# Replacements in a minibinder against a bacterial heme NO-binding domain-containing protein

Target sequence: MKGIIFTEFLNFVSELYGEDTVDDMLEESALASGGAYTSVGSYPHEEFHSLCQALEHQTQTPVRRILHDFGIRLSVTFVQKYAAFFCRCSHYFDFIESIEDYIHKEVRKLYPDAELPSFKICERTTERLVVEYTSPRRLCALAEGLFEGTALYFDKKVLVQSETCRSEDKTVRFTIDLI

Starting binder sequence: GEYDLKTFDGAFERFMEIARKKLADGDDDEKEKVSRLLMIAFPFLMYYLFEADEEDEEELAEAMRKLIRRLQQ

Backbone model:
């Protein structure tokens, strides 16, 4: 997991809970990095999990809610930093579907040896999109927040529901409803 | 700017620099080509940020260098 995710998380915690909570979270987590992240660094996802558990303990907020709210916050950063990716499509569901199409047609040809996440459109109506996402990393609540937050760029309010990972399956089913 | 193209971050920033310039200065055909290459780059960025391990860095950087070459064709 890249250091920008960690630095954005520390900023999110500082903005929402204050610097004392950041210090307490870092102290409780006892991280190998010591909490000294650089945006370009690479860090184990276990450190991110440890940060979330410490924050849950400090704030009494469930990790799922922390991750969902962080996903929304992170989407604002992505829209600001990577605006060029989002301005191609006028409709949110068209944007999401184009990602699958490019993964199947172009990305897999350029990067055949990497195990890229599976991303599949299962259903589309005028008011609903159903997506299956398969990955060795399972950040369902974070992804729900990212879907919700990025929809706002397209002037869409959505309800995002995930069906948790089936047994040994690393696949998550997201239902995105326009509201 | 100067970019370390052996890293994903350096290759990605170089790609984005060229892409932004072509979107600003290019004709409609060039803008359309750049827009397609941006959509190809987006899944690599998401995988890099959330999913990739250090073992993946070199392959991801090479994918971005390929996209730079396509931008410059």
């Amino acid at each position: 997991m890249k250091g920008i995710i960690f630095t954005e998380f520390l900023n999110f915690v500082s903005e929402l809970y204050g610097e004392d909570t950041v210090d307490d979270m870092l102290e409780e987590s006892a991280l190998a990095s010591g909490g000294a992240y650089t945006s370009v660094g690479s860090y184990p996802h276990e450190e991110f999990h440890s940060l979330c558990q410490a924050l849950e303990h400090q704030t009494q907020t469930p990790v799922r809610r922390i991750l969902h709210d962080f996903g929304i916050r992170l989407s604002v950063t992505f829209v600001q930093k990577y605006a060029a990716f989002f301005c191609r499509c006028s409709h949110y569901f068209d944007f999401i579907e184009s990602i699958e199409d490019y993964i199947h047609k172009e990305v897999r040809k350029l990067y055949p040896d990497a195990e890229l996440p599976s991303f599949k459109i299962c259903e589309r109506t005028t008011e609903r999109l159903v997506v299956e996402y398969t990955s060795p990393r399972r950040l369902c609540a974070l992804a729900e927040g990212l879907f919700e937050g990025t929809a706002l760029y397209f002037d869409k309010k959505v309800l995002v529901q995930s069906e948790t990972c089936r047994s040994e399956d690393k696949t998550v089913r997201f239902t995105i409803d326009l509201i | 700017g100067e970019y370390d193209l052996k890293t994903f971050d350096g290759a990605f920033e170089r790609f984005m620099e060229i892409a932004r310039k072509k979107l600003a200065d290019g004709d409609d055909d060039e803008k359309e080509k750049v827009s397609r290459l941006l959509m190809i780059a987006f899944p690599f960025l998401m995988y890099y940020l959330f999913e990739a391990d250090e073992e993946d860095e070199e392959e991801l950087a090479e994918a971005m260098r390929k996209l730079i070459r396509r931008l410059q064709q």

Nothing was measured in a lab: the structures were computed, and each effect was judged from a prediction of the interface.

## Design 1: D56S

D56S was a probable wash for predicted binding. In the binder's third helix, Asp56 had only grazed the target's Tyr111, while serine made a backbone hydrogen bond to it. Binder Glu51 also gained a salt bridge with target Arg137. These additions brought no clear benefit, so the starting binder remained the template, the best design so far and the basis for the next.

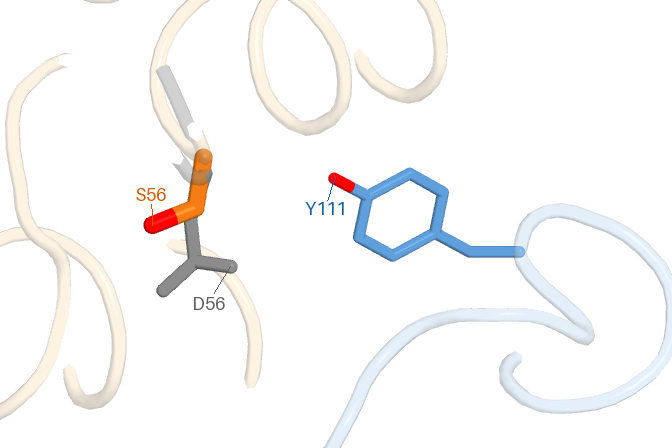
D56S beside target Tyr111, with the old side chain in gray, the new one in orange and target residues in blue. The close-ups each come from a single predicted structure, whose polar contacts are dashed; the text follows the consensus of the predictions, so the two can differ.

## Design 2: D28E

Relative to the template, D28E was predicted to strengthen the interaction. Asp28, in the binder's second helix, had made no lasting contact, but glutamate formed a salt bridge with the target's loop residue Arg88. Its extra methylene probably brought the negative charge within reach. Binder Glu32 also paired with Arg88, and binder Leu23 met target Ala84, although some packing was lost elsewhere. D28E was carried forward.

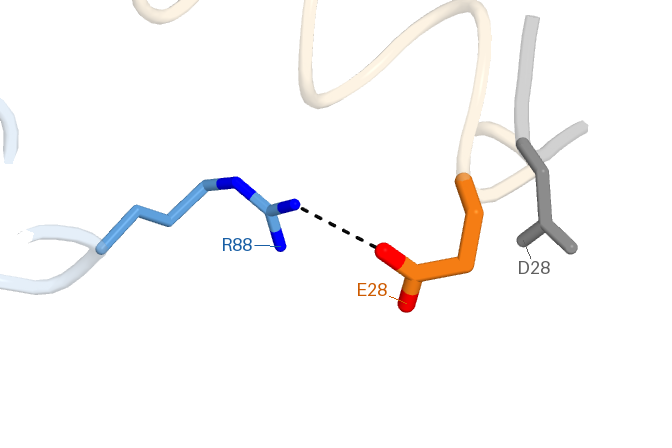
D28E and target Arg88.

## Design 3: E57D

E57D seemed not to matter for predicted binding. Glu57, in the binder's third helix, had brushed the target's Lys2, and the shorter aspartate fell out of contact. Binder Tyr48 also lost its hydrogen bond to Lys2, apparently at little cost. The template stayed as it was.

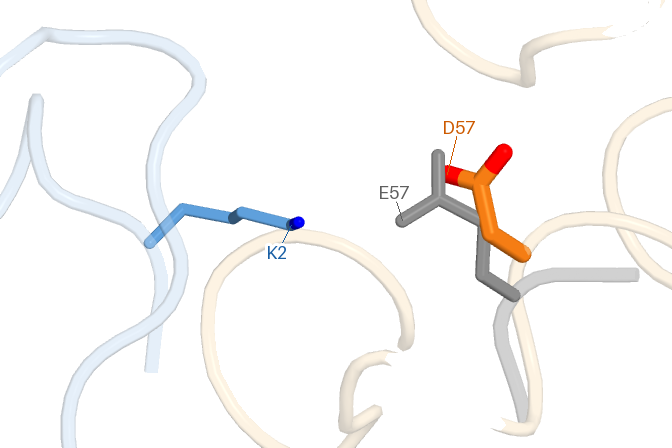
E57D and target Lys2.

## Design 4: L38M and E57I

The computed effect of L38M with E57I was neutral. In the binder's second helix, methionine lay against the target's Ala84 and Phe85 as leucine had, suggesting that either hydrophobic side chain could cover this patch. Binder Ile57 traded glutamate's faint contact with target Lys2 for an equally faint one with Ser42. Neither replacement was kept.

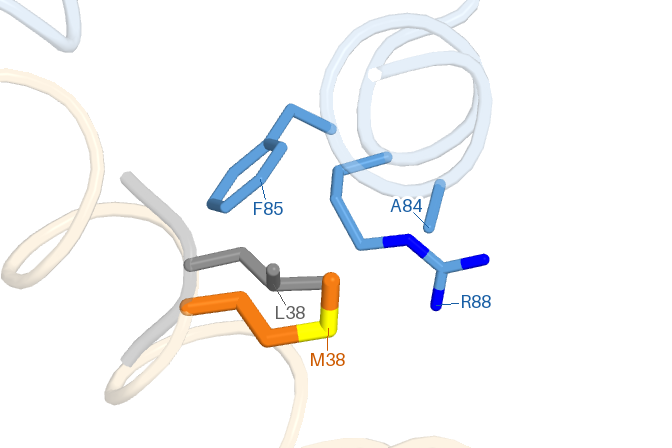
L38M with target Ala84, Phe85 and Arg88.

## Design 5: Y48D

With Y48D applied, binding was expected to stay flat. Tyr48, in the binder's second helix, had rested against the target's Lys2 and hydrogen-bonded to it. Aspartate formed a salt bridge instead, which may have just offset the loss of the ring. The template kept its tyrosine.

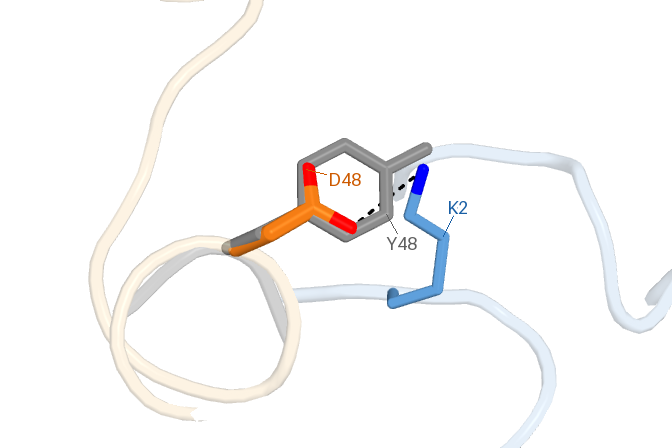
Y48D and target Lys2.

## Design 6: Y47M

By the model's reckoning, the Y47M variant bound as well as the template. Methionine preserved the contacts of binder Tyr47 with the target's loop residues Leu116 and Pro117, and also reached Tyr111. This surface seemed to need nonpolar bulk more than an aromatic ring. The replacement was not adopted.

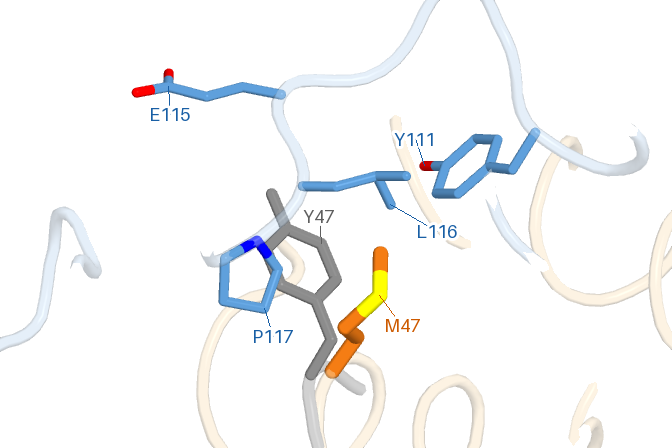
Y47M with target Tyr111, Glu115, Leu116 and Pro117.

## Design 7: I40V and K66E

I40V with K66E amounted to a probable draw in the prediction. Binder Val40, a carbon smaller than isoleucine, still met the target's Tyr102 and Glu106. Binder Glu66 leaned on target Leu110 as lysine had, perhaps because that contact used the side chain's carbon stem rather than its charged tip. Neither was retained.

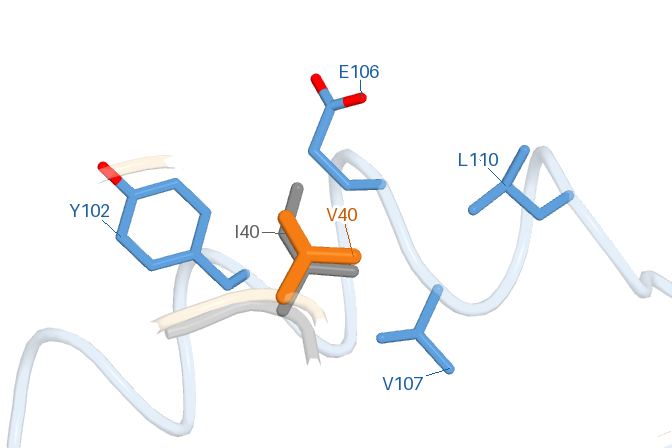
I40V with target Tyr102, Glu106, Val107 and Leu110.

## Design 8: E54D

E54D left the modelled interaction neither stronger nor weaker than the template's. At the start of the binder's third helix, both acids merely skimmed the target's Ser42, so shortening the side chain changed little locally. Binder Asp53 lost its salt bridge with target Arg137 without an evident penalty. The template was unchanged.

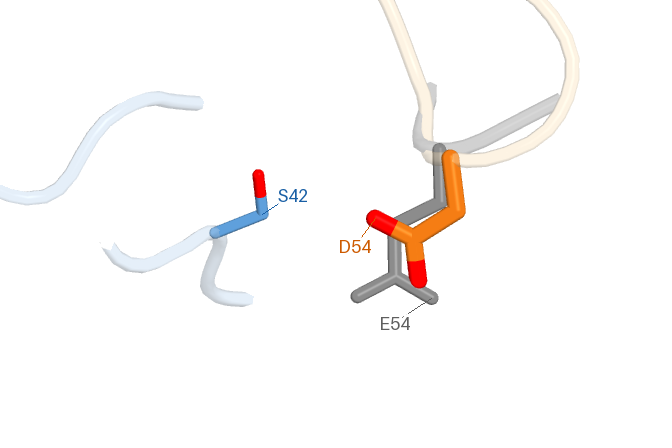
E54D and target Ser42.

## Design 9: F44I and E54P

Together, F44I and E54P seemed to help predicted binding. Phe44, in the binder's second helix, had touched the target's Val107, Leu110 and Tyr111, whereas isoleucine met only Val107. Binder Pro54, like glutamate, hardly reached target Ser42. Elsewhere, binder Phe42 regained target Phe86, and binder Glu57 formed a salt bridge with Lys2 and a hydrogen bond with Ser42.

The smaller side chain may have let the helix settle, or proline may have steadied the start of the third helix, a place where it is often well tolerated. Neither replacement was tried alone, so the credit could not be divided. Both entered the template.

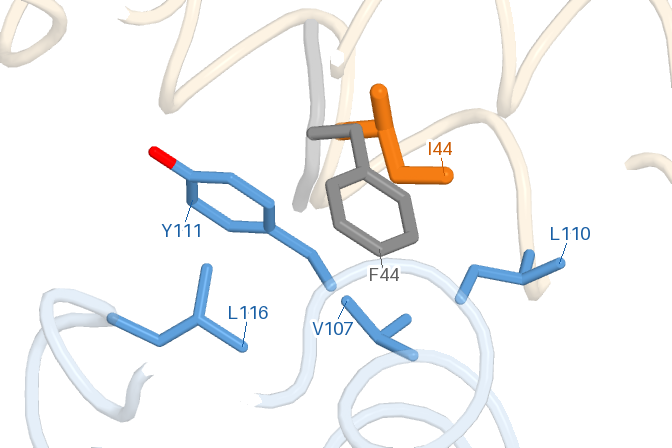
F44I with target Val107, Leu110, Tyr111 and Leu116.

## Design 10: F42Y

The predicted effect of F42Y on binding was neutral. Binder Phe42 sat among the target's Phe85, Phe86, Phe95 and Ile99, and tyrosine kept the same neighbors. This hydrophobic cluster apparently accommodated the hydroxyl without rewarding it. Phenylalanine stayed.

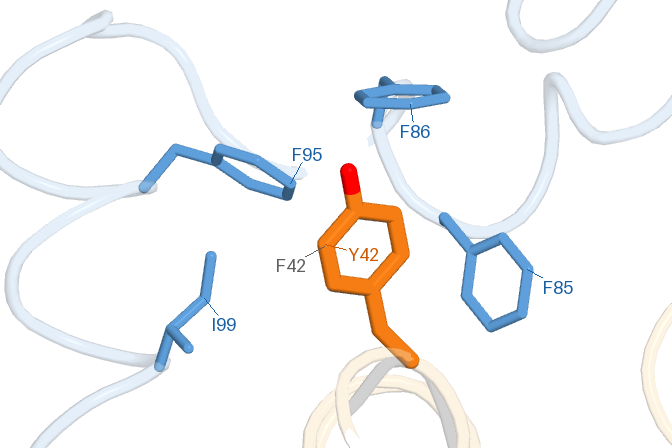
F42Y with target Phe85, Phe86, Phe95 and Ile99.

## Design 11: D9E

When D9E was applied, computed binding held level. In the binder's first helix, glutamate kept aspartate's contact with the target's Val40 and added a salt bridge with Lys2. That lysine already paired with binder Glu57, which may explain why another acid added little. The template kept Asp9.

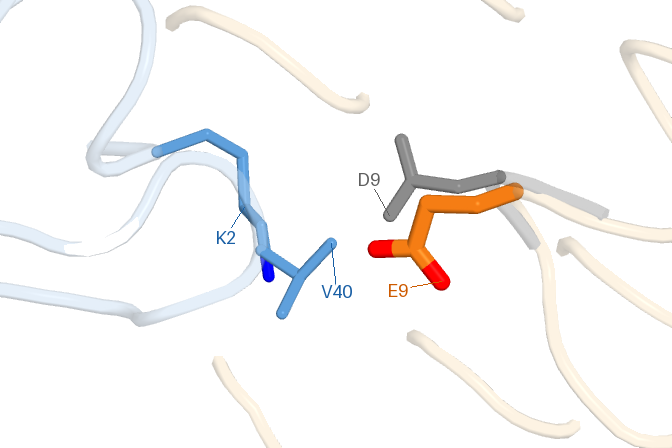
D9E with target Lys2 and Val40.

## Design 12: D56F

The model rated the D56F variant as good a binder as the template. Phenylalanine exchanged binder Asp56's glancing contact with target Tyr111 for packing against the loop residue Ala114. Since neither serine nor a large ring made a difference here, the position was probably peripheral. Aspartate remained.

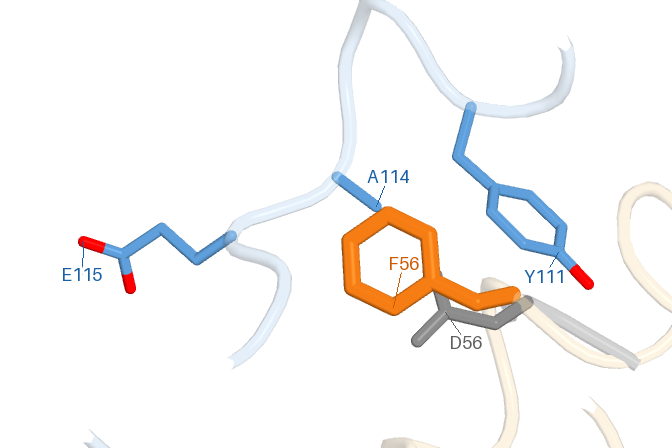
D56F with target Tyr111, Ala114 and Glu115.

## Design 13: L45F

L45F was a probable improvement in predicted binding. Leu45, in the binder's second helix, had lain against the target's Tyr82 and Phe85. Phenylalanine kept both partners, and binder Leu49 additionally reached target Ile5. A broad, flat ring plausibly fitted these aromatic neighbors more closely than a branched aliphatic chain. L45F joined the template.

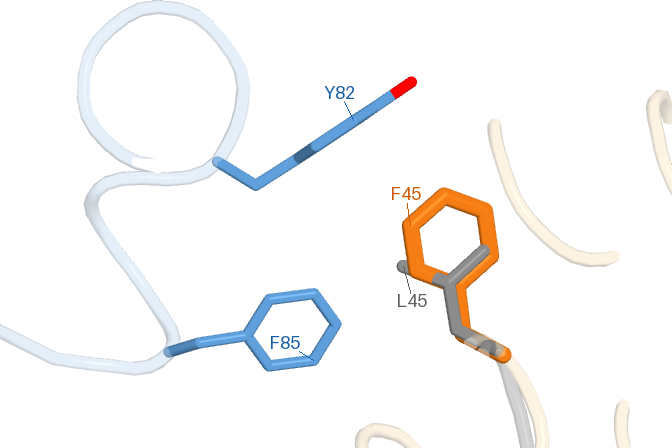
L45F with target Tyr82 and Phe85.

## Design 14: R70D

Compared with the template, R70D was predicted neither to strengthen nor to weaken the interaction. Arg70, late in the binder's third helix, had formed a salt bridge with the target's Glu106, while aspartate had no consistent partner. Surface ion pairs compete with water, which may be why this one was dispensable. Arg70 was kept.

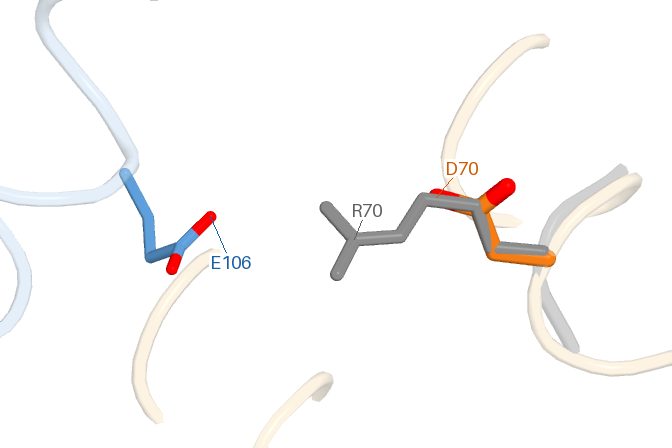
R70D and target Glu106.

## Design 15: D9E and A63V

D9E combined with A63V appeared to make no difference to modelled binding. Binder Glu9 again bridged to target Lys2. In the binder's third helix, valine extended alanine's contact with target Leu110 to include Tyr111. However, binder Phe50 lost touch with target Phe78 and Leu146, so gains and losses may have cancelled. Neither replacement was carried forward.

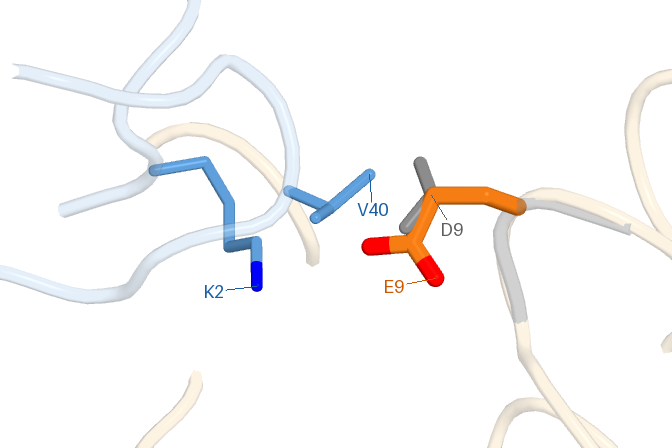
D9E with target Lys2 and Val40.

## Design 16: F45E and L49T

The computed effect of F45E with L49T was negative. Binder Glu45 formed a salt bridge with target Lys2 and a hydrogen bond with Tyr82, but gave up the ring's contact with Phe85. Binder Thr49 preserved the backbone hydrogen bond with Lys2 but, unlike leucine, fell short of target Phe78. The binder's first helix also lost contacts with target Lys81 and Tyr82.

The new polar bonds probably could not repay the lost hydrophobic packing, though either replacement might have been responsible. Both were discarded.

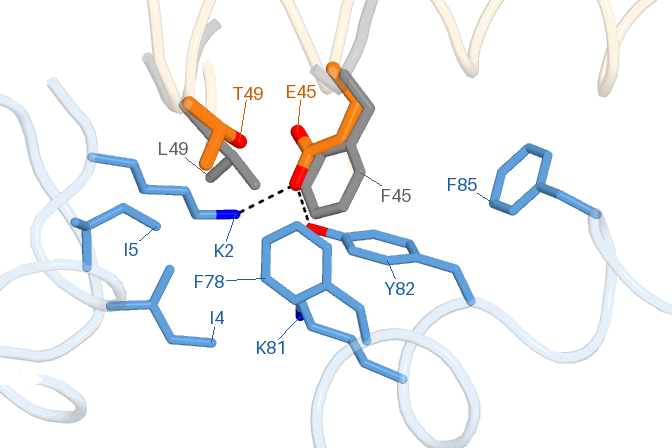
F45E and L49T with target Lys2, Ile4, Ile5, Phe78, Lys81, Tyr82 and Phe85.

## Design 17: M39R and L49F

With M39R and L49F applied, binding was expected to go down. Binder Met39 had nestled among the target's Phe95, Ser98, Ile99 and Tyr102, but arginine retained only Tyr102. Binder Phe49 kept leucine's partners and added target Ile4, while binder Met46 lost target Phe78.

A charge may have been unwelcome in methionine's largely nonpolar niche, or the larger ring may have crowded its neighbors. The paired design could not separate these explanations, and neither replacement was kept.

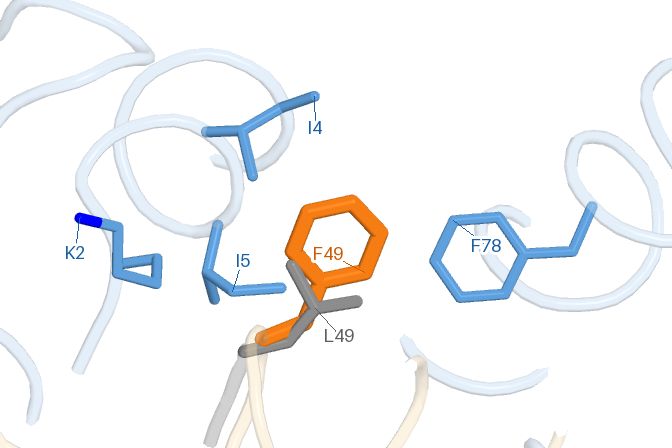
L49F with target Lys2, Ile4, Ile5 and Phe78.

## Design 18: F12A

By the model's estimate, the F12A variant was a weaker binder than the template. Phe12, in the binder's first helix, had pressed against the target's Tyr82 and Phe85, and alanine reached neither. Binder Glu13 also lost its hydrogen bond to Tyr82. The ring probably helped anchor this helix on the aromatic patch, and the template retained it.

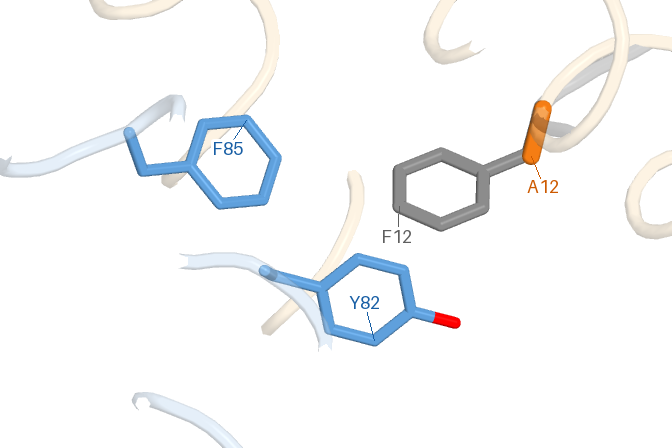
F12A with target Tyr82 and Phe85.

## What this target wants from a binder

The best design overall was Design 13, carrying D28E, F44I, L45F and E54P. Its interface was confidently modelled, and it was predicted to bind far better than the starting binder.

Final binder sequence: GEYDLKTFDGAFERFMEIARKKLADGDEDEKEKVSRLLMIAFPIFMYYLFEADPEDEEELAEAMRKLIRRLQQ

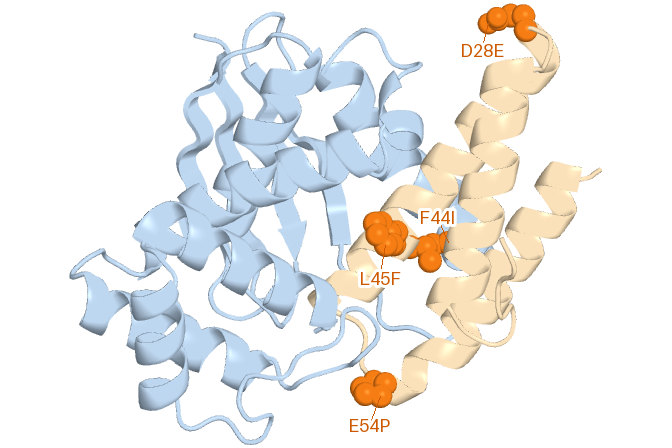
The whole final complex, with the target in pale blue, the binder in pale orange and side chains that differ from the start as orange spheres.

The predictions favored a largely hydrophobic face on the binder's second helix, supported by the first. The clearest preferences were for phenylalanine at binder positions 12 and 45, against the target's Tyr82 and Phe85, and for an acid at binder position 28 long enough to reach target Arg88. Ile44 and Pro54 were favored as a pair.

Binder position 42 accepted either phenylalanine or tyrosine, and positions 38 and 47 tolerated methionine. Binder Met39 and Leu49 looked worth preserving, although each was replaced only alongside another residue. Binder Pro43, Met46 and Phe50 covered further hydrophobic surface, and Glu51 hydrogen-bonded to target Tyr133 and Ser135, but none of these was varied.

The predictions argued against removing the ring at binder position 12 and, less directly, against putting charges at 39 or 45 or changing the size of Leu49. They offered little reward for extra salt bridges to target Lys2 or for adjusting binder positions 56, 57 and 70.